# Designing a nanobody against a DUF5753 domain

Target, a DUF5753 domain-containing protein from Actinomycetes: MGVDVVLVRVERKGTSPKRRHARQVAVVLDTQDRFARLCVSSSLPMLSRADPYGTLVLTRQETNQFVSEVEAESVRSEDPELKDLLGEVLGLARCCEAQEGSELRLEGD

Starting nanobody: QVQLQESGGGLVQPGGSLRLSCAASGSIFSKYDFGWYRQPPGKQREWVATILRSGETIYADSVKGRFAISRDNAKNTVYLQMNDLKPEDTAVYYCNADDGGDESWGQGTQVTVSS

Modelled complex:
Amino acid sequence: MGVDVVLVRVERKGTSPKRRHARQVAVVLDTQDRFARLCVSSSLPMLSRADPYGTLVLTRQETNQFVSEVEAESVRSEDPELKDLLGEVLGLARCCEAQEGSELRLEGD
Amino acid sequence: QVQLQESGGGLVQPGGSLRLSCAASGSIFSKYDFGWYRQPPGKQREWVATILRSGETIYADSVKGRFAISRDNAKNTVYLQMNDLKPEDTAVYYCNADDGGDESWGQGTQVTVSS
């Protein structure tokens, strides 16, 4: 039931939106379901949208809000393993914000 | 709060190499993700590369295949190996550290690529 966080680079060939090439650049694996449980229990706008059974693609604007929410949860948490995981998630999200053509994907199941 | 000091910048010809170092002190090195950013003359600061606390590395498209970020936890140091340097790599390079709550920045080191 984990929710993996995936940084994807999207390149457009030609002028058609349908000619997109997507490649996975990096991933933070939620092997112990810690991130999924945080998302399912969260009332925060971006974290609560994660679907443990589907994929959520965040826009860059949505990724900005997601960064703020992950920062808040990292500071609030007293669990060192969750803090480490959230730090890595935050790292991917900041890379997504940093370069055009990037997407952040929250991948359930 | 972690303190960061960059070094290793300088003047190099196109096609040359440099290695930048970022020494970290004043906190637990292993709790941080680190990154390199650069500010070209007259332009905004731009991201270059990130190394997560797991050791995973991520690069901007403009430097992929030419630059390599690494970390040495025993020496509390992050490196940026820059190969096949081009004039457009000319910038002040900054080290960044992030523990999930706070960011810290170094003061920067100048890299100039000129024939």

The site spans a target helix carrying Asp84, Gly87, Glu88, Gly91, Arg94 and Cys95, along with strand residues including Arg9, Ala26 and Val27. Numbering is sequential along each chain, with no antibody scheme applied. All structures and binding outcomes here come from computer models, not measurements. Each design is compared with the parent, the best design so far.

## The CDR loops along the helix

Q: Binder Glu103, in CDR3, forms a salt bridge with target Arg94. What does E103D do to the predicted strength of the complex?

A: It weakens it greatly, and no reliable pose emerges. Aspartate keeps the charge but is one carbon shorter, so reach may matter here.

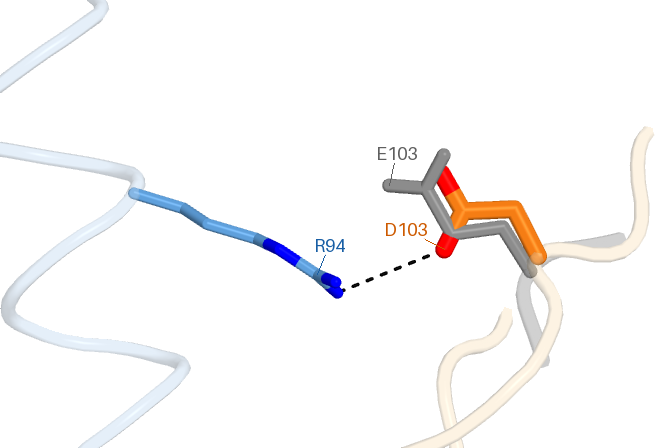
E103D near target Arg94, with the old side chain gray, the new one orange and target residues blue. The close-ups each come from a single predicted structure, whose polar contacts are dashed; only those that persist from model to model count as bonds in the text.

Q: Binder Ser54, in CDR2, hydrogen-bonds to target Glu88, while CDR3's Gly100 grazes target Glu71, Ser74 and Leu90. Is S54A/G100Y predicted to at least match the parent?

A: No, it falls far short, without a dependable pose. Losing the hydroxyl or adding a bulky ring could be responsible; the pair cannot tell us which.

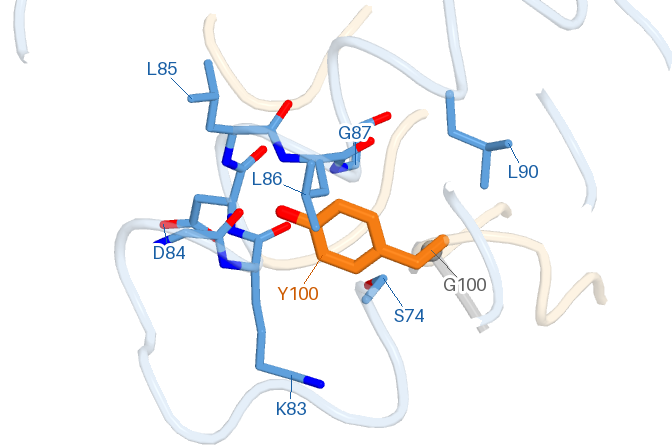
G100Y laid onto the parent's pose, near target Ser74, Gly87 and Leu90.

Q: Binder Leu52, in CDR2, rests against target Gly91. Is L52F a stronger predicted binder, a weaker one, or no different?

A: Much weaker, and the model cannot place it with confidence. Glycine lets a neighbor come close to the helix, perhaps too close for a rigid ring.

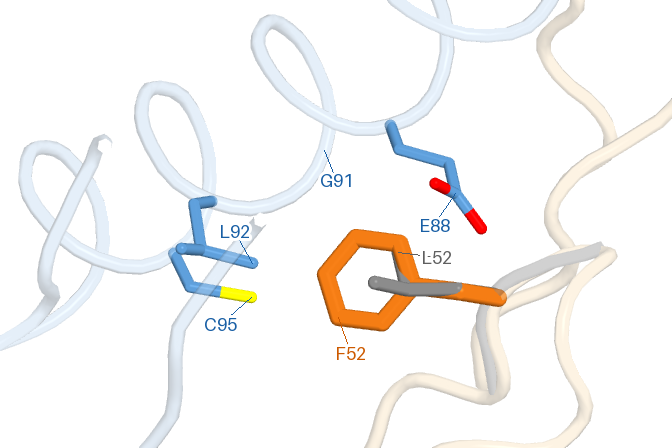
L52F laid onto the parent's pose, near target Glu88, Gly91 and Leu92.

Q: Binder Ser54 bonds to target Glu88 through both backbone and side chain. How does S54K affect predicted binding?

A: It weakens it, leaving the pose uncertain. Lysine beside glutamate looks sensible, but in this parent it apparently cannot make up for the serine.

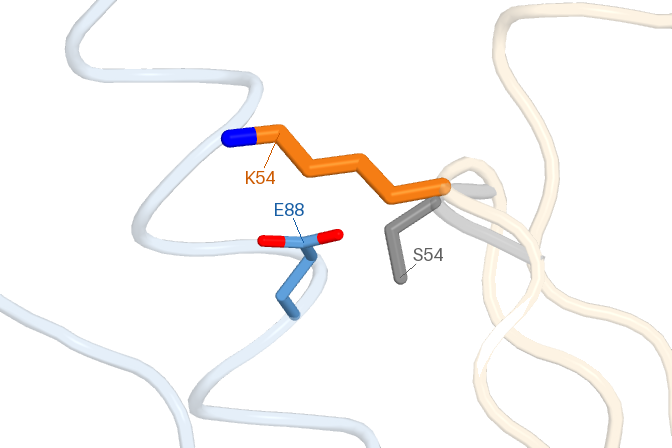
S54K laid onto the parent's pose, beside target Glu88.

Q: Return to binder Leu52, lying on target Gly91. Does L52D hold up to the parent in the prediction?

A: No, it falls far below, with no trustworthy pose. Burying a carboxylate near target Glu88 is probably costly.

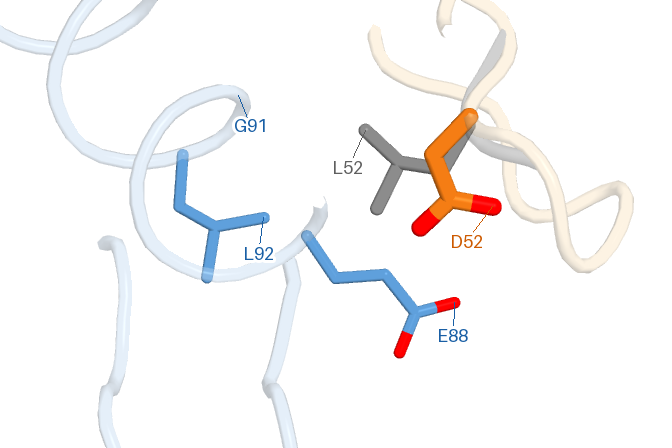
L52D laid onto the parent's pose, near target Glu88, Gly91 and Leu92.

Q: L52Y puts a phenol in place of that leucine over target Gly91. Is predicted binding stronger, weaker or unchanged?

A: Far weaker, again without a settled pose. As with phenylalanine, the ring may not fit.

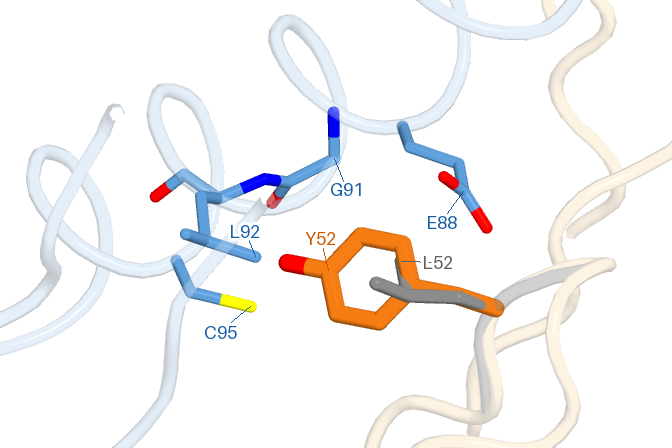
L52Y laid onto the parent's pose, near target Gly91, Leu92 and Cys95.

Q: L52M/G101R replaces the same leucine and CDR3's Gly101, which brushes target Val75. What happens to the modelled strength of the complex?

A: It drops sharply, and no convincing pose is found. Methionine is hydrophobic but lacks leucine's branched shape, though the arginine could equally be at fault.

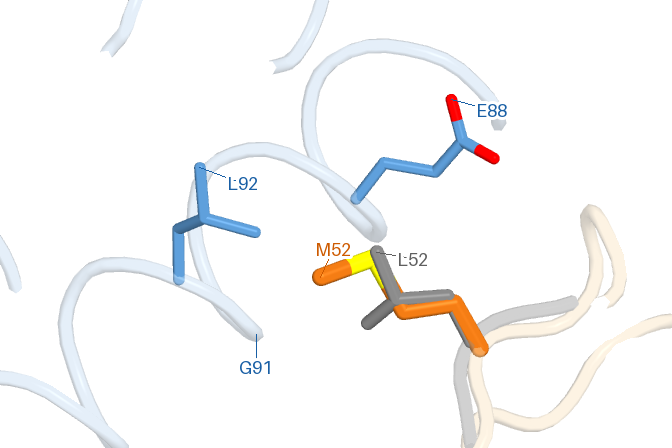
L52M laid onto the parent's pose, near target Glu88, Gly91 and Leu92.

## CDR2 at the strand edge

Q: Binder Glu56 lies against target Ala26 and hydrogen-bonds to the backbone of Val27. Is E56Q expected to bind at least as well as the parent?

A: Yes, and it surpasses it by a wide margin, becoming the new parent. Gln56 keeps the same contacts. Binder Leu52 gains target Leu92 and binder Ile58 gains target Val25, while Ser54 loses its side-chain bond to target Glu88. A neutral amide probably makes the backbone bond without the cost of partly burying a charge.

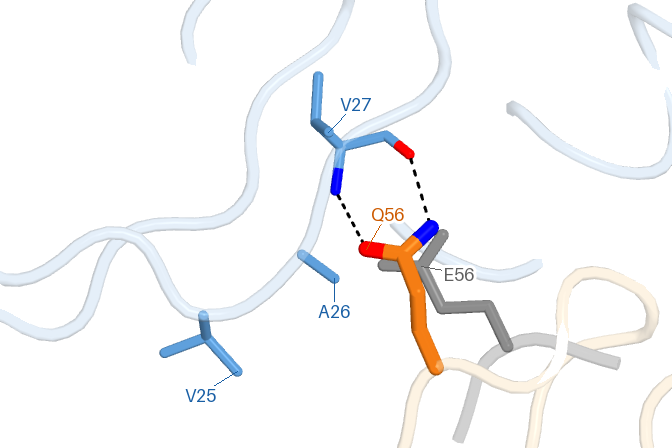
E56Q beside target Val25, Ala26 and Val27.

## CDR3 and the helical face

Q: Binder Asp99 and Gly100 only skim target Gly87, with Gly100 also near Leu90. Where does the prediction put D99Q/G100L: stronger, weaker or unchanged?

A: Essentially unchanged, so the parent stays. Leu100 leans on target Ser74 and Lys83, while Gln99 finds no lasting partner. Binder Ser54 regains hydrogen bonding to target Glu88, but Ile58 leaves target Val25. Gains and losses may cancel.

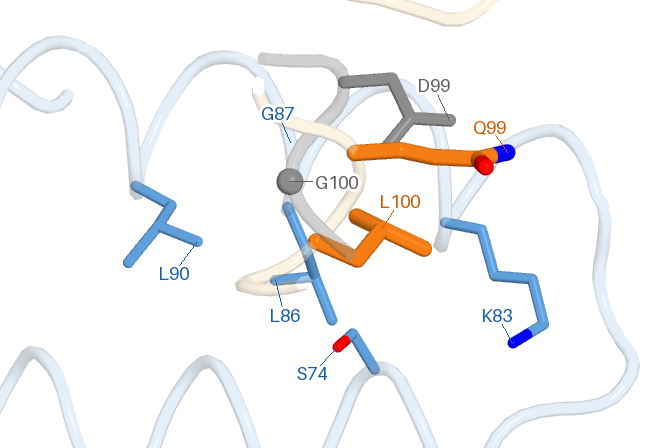
D99Q/G100L near target Ser74, Lys83, Gly87 and Leu90.

Q: Binder Arg53, in CDR2, salt-bridges target Asp84, bonds to the Gly87 backbone and lies against Gly87 and Glu88. Binder Gly100 grazes target Gly87 and Leu90. What does R53A/G100P do to predicted binding?

A: It weakens it greatly, and the nanobody adopts a different pose. Ala53 holds no stable contact, and Pro100 ends up faintly touching target Ala22 and Arg23. Arginine may have been anchoring the loop, but this pair alone cannot show that.

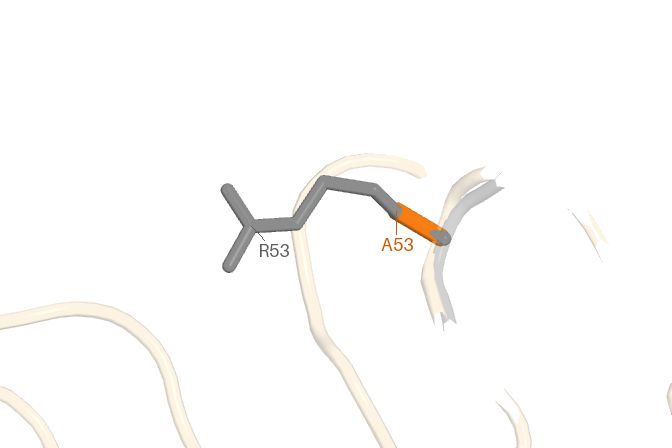
R53A, with the old binder laid onto the new pose and no target residue close enough to draw.

Q: G100P alone replaces that lightly touching glycine. Does it clear the parent's bar in the prediction?

A: Yes, it surpasses it and becomes the parent. Pro100 nestles against target Glu71, Ser74, Gly87 and Leu90. Binder Ser54 hydrogen-bonds to target Glu88 again and binder Asp98 packs against target Arg94, though Gln56 and Asp61 give up some contact. The compact ring likely fills space and stiffens the loop. This points to R53A as the trouble in the previous design.

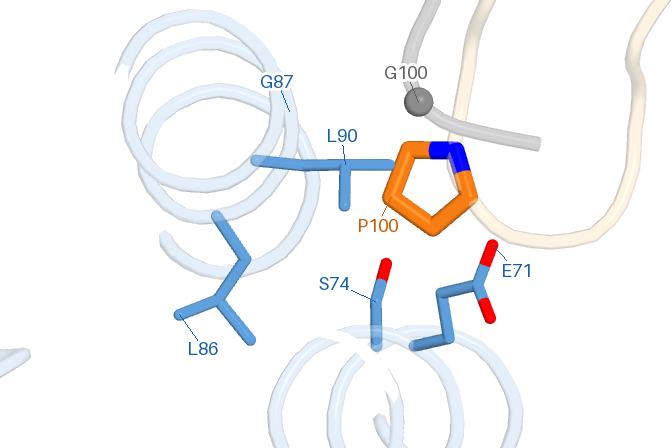
G100P among target Glu71, Ser74, Gly87 and Leu90.

## The acidic patch and its surroundings

Q: Binder Asp33, in CDR1, sits just at the edge of target Gly87, Glu88 and Gly91, and binder Ser54 hydrogen-bonds to Glu88. Is D33N/S54K predicted to be stronger, weaker or the same?

A: Stronger, and both mutations carry forward. Asn33 hydrogen-bonds to the backbone of target Gly87, and Lys54 forms salt bridges with target Asp84 and Glu88. The pair makes the binder more positive opposite an acidic patch, which plausibly helps. S54K hurt the starting design, so its effect may depend on context, such as the removal of acids at 33 and 56. Neither mutation can take sole credit.

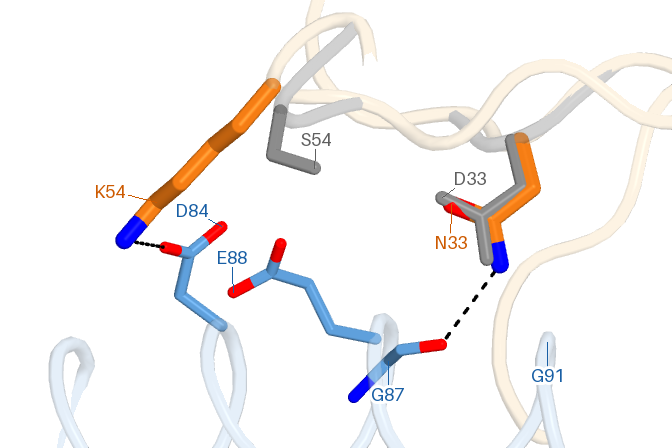
D33N/S54K facing target Asp84, Gly87, Glu88 and Gly91.

Q: Binder Gln56 touches target Ala26 and bonds to the Val27 backbone. What does Q56W do to the computed strength of the complex?

A: It weakens it. Trp56 keeps the backbone bond and spreads over target Val25, Ala26 and Val27, and neighboring binder residues add packing too. These contacts do not explain the loss.

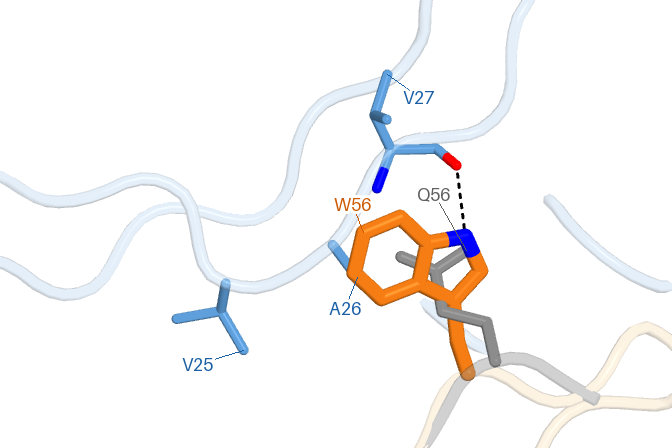
Q56W against target Val25, Ala26 and Val27.

Q: Binder Lys54 pairs with target Asp84 and Glu88, and binder Tyr59 makes a backbone hydrogen bond to target Arg9. Is K54R/Y59I expected to be at least the parent's equal?

A: Yes, it roughly matches it, without replacing it. Arg54 keeps the Asp84 bridge but trades the Glu88 bridge for a backbone bond, and Ile59 scarcely reaches Arg9. Extra contacts from binder Leu52 and Arg53 to target Glu88 may compensate.

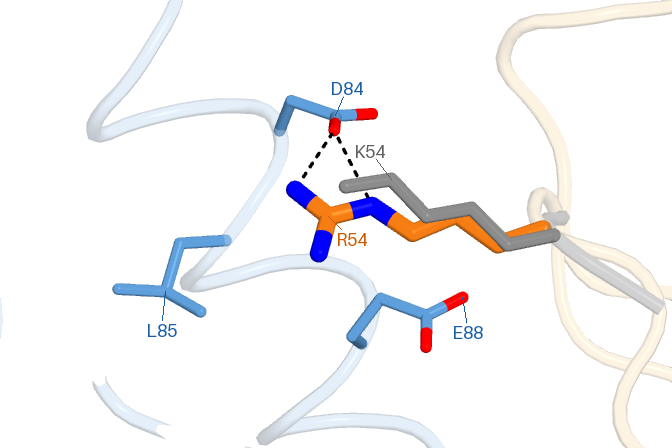
K54R near target Asp84, Leu85 and Glu88.

Q: Binder Arg53 bridges to target Asp84 and lies along Gly87 and Glu88. Does the model make R53H stronger, weaker or no different?

A: About the same, and the parent stays. His53 bonds to the Asp84 backbone and packs against Asp84 and Glu88. Neither it nor binder Lys54 now salt-bridges Asp84, so polar contact and enough bulk may matter more here than charge.

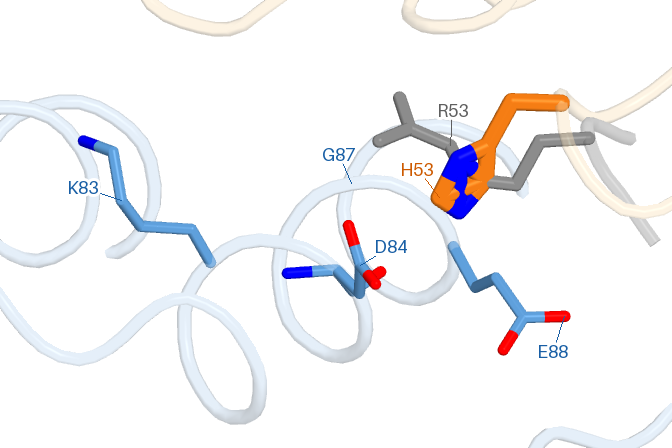
R53H near target Asp84, Gly87 and Glu88.

Q: Binder Gly101 now just brushes target Glu71. How does G101S change predicted binding?

A: Not notably, so it is not kept. Ser101 only grazes target Val75, suggesting that this position sits at the rim of the interface.

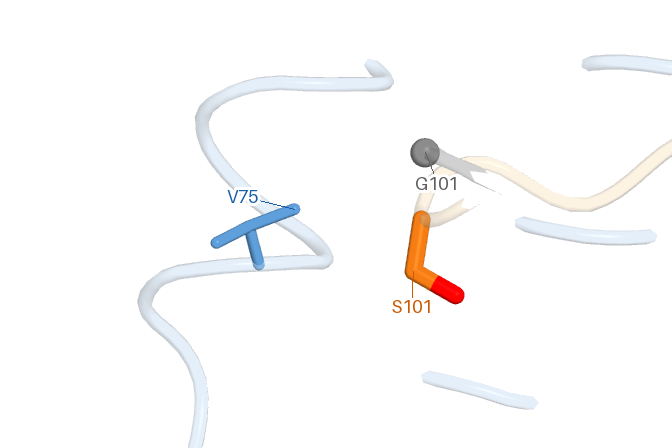
G101S beside target Val75.

## The interface as a whole

The best design carries D33N/S54K/E56Q/G100P. Its modelled interface is confident, and it is predicted to bind far better than the starting nanobody.

Final sequence: QVQLQESGGGLVQPGGSLRLSCAASGSIFSKYNFGWYRQPPGKQREWVATILRKGQTIYADSVKGRFAISRDNAKNTVYLQMNDLKPEDTAVYYCNADDPGDESWGQGTQVTVSS

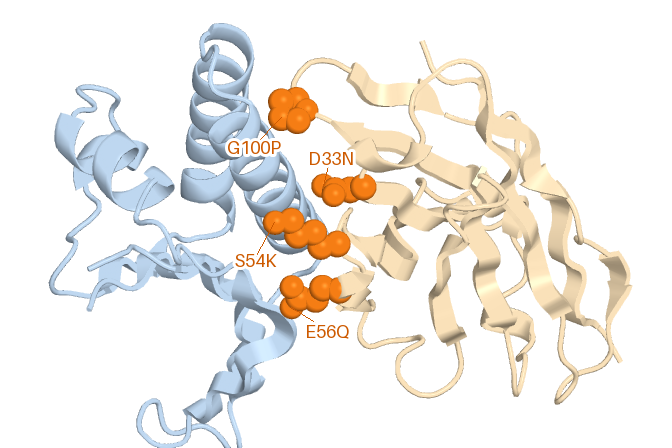
The final complex, with the target pale blue, the binder pale orange and side chains that differ from the start as orange spheres.

The predictions favor leucine at binder position 52 over target Gly91, neutral glutamine at 56 against the Val27 backbone, and compact proline at 100 by Ser74 and Leu90. Facing the target's Asp84 and Glu88, they favor a sizeable polar residue at 53, arginine or histidine, and Asn33 together with a basic residue at 54.

The remaining contacts were never varied. Binder Trp47, Thr50 and Ile58 cover the area around target Cys95, binder Asp61 pairs with target Arg9 and Arg23, and binder Asp98 pairs with target Arg94.

The models argue against rings or an acid at 52, alanine at 53, and glutamate or tryptophan at 56. They also disfavor two single mutations in the starting design: lysine at 54 and aspartate at 103.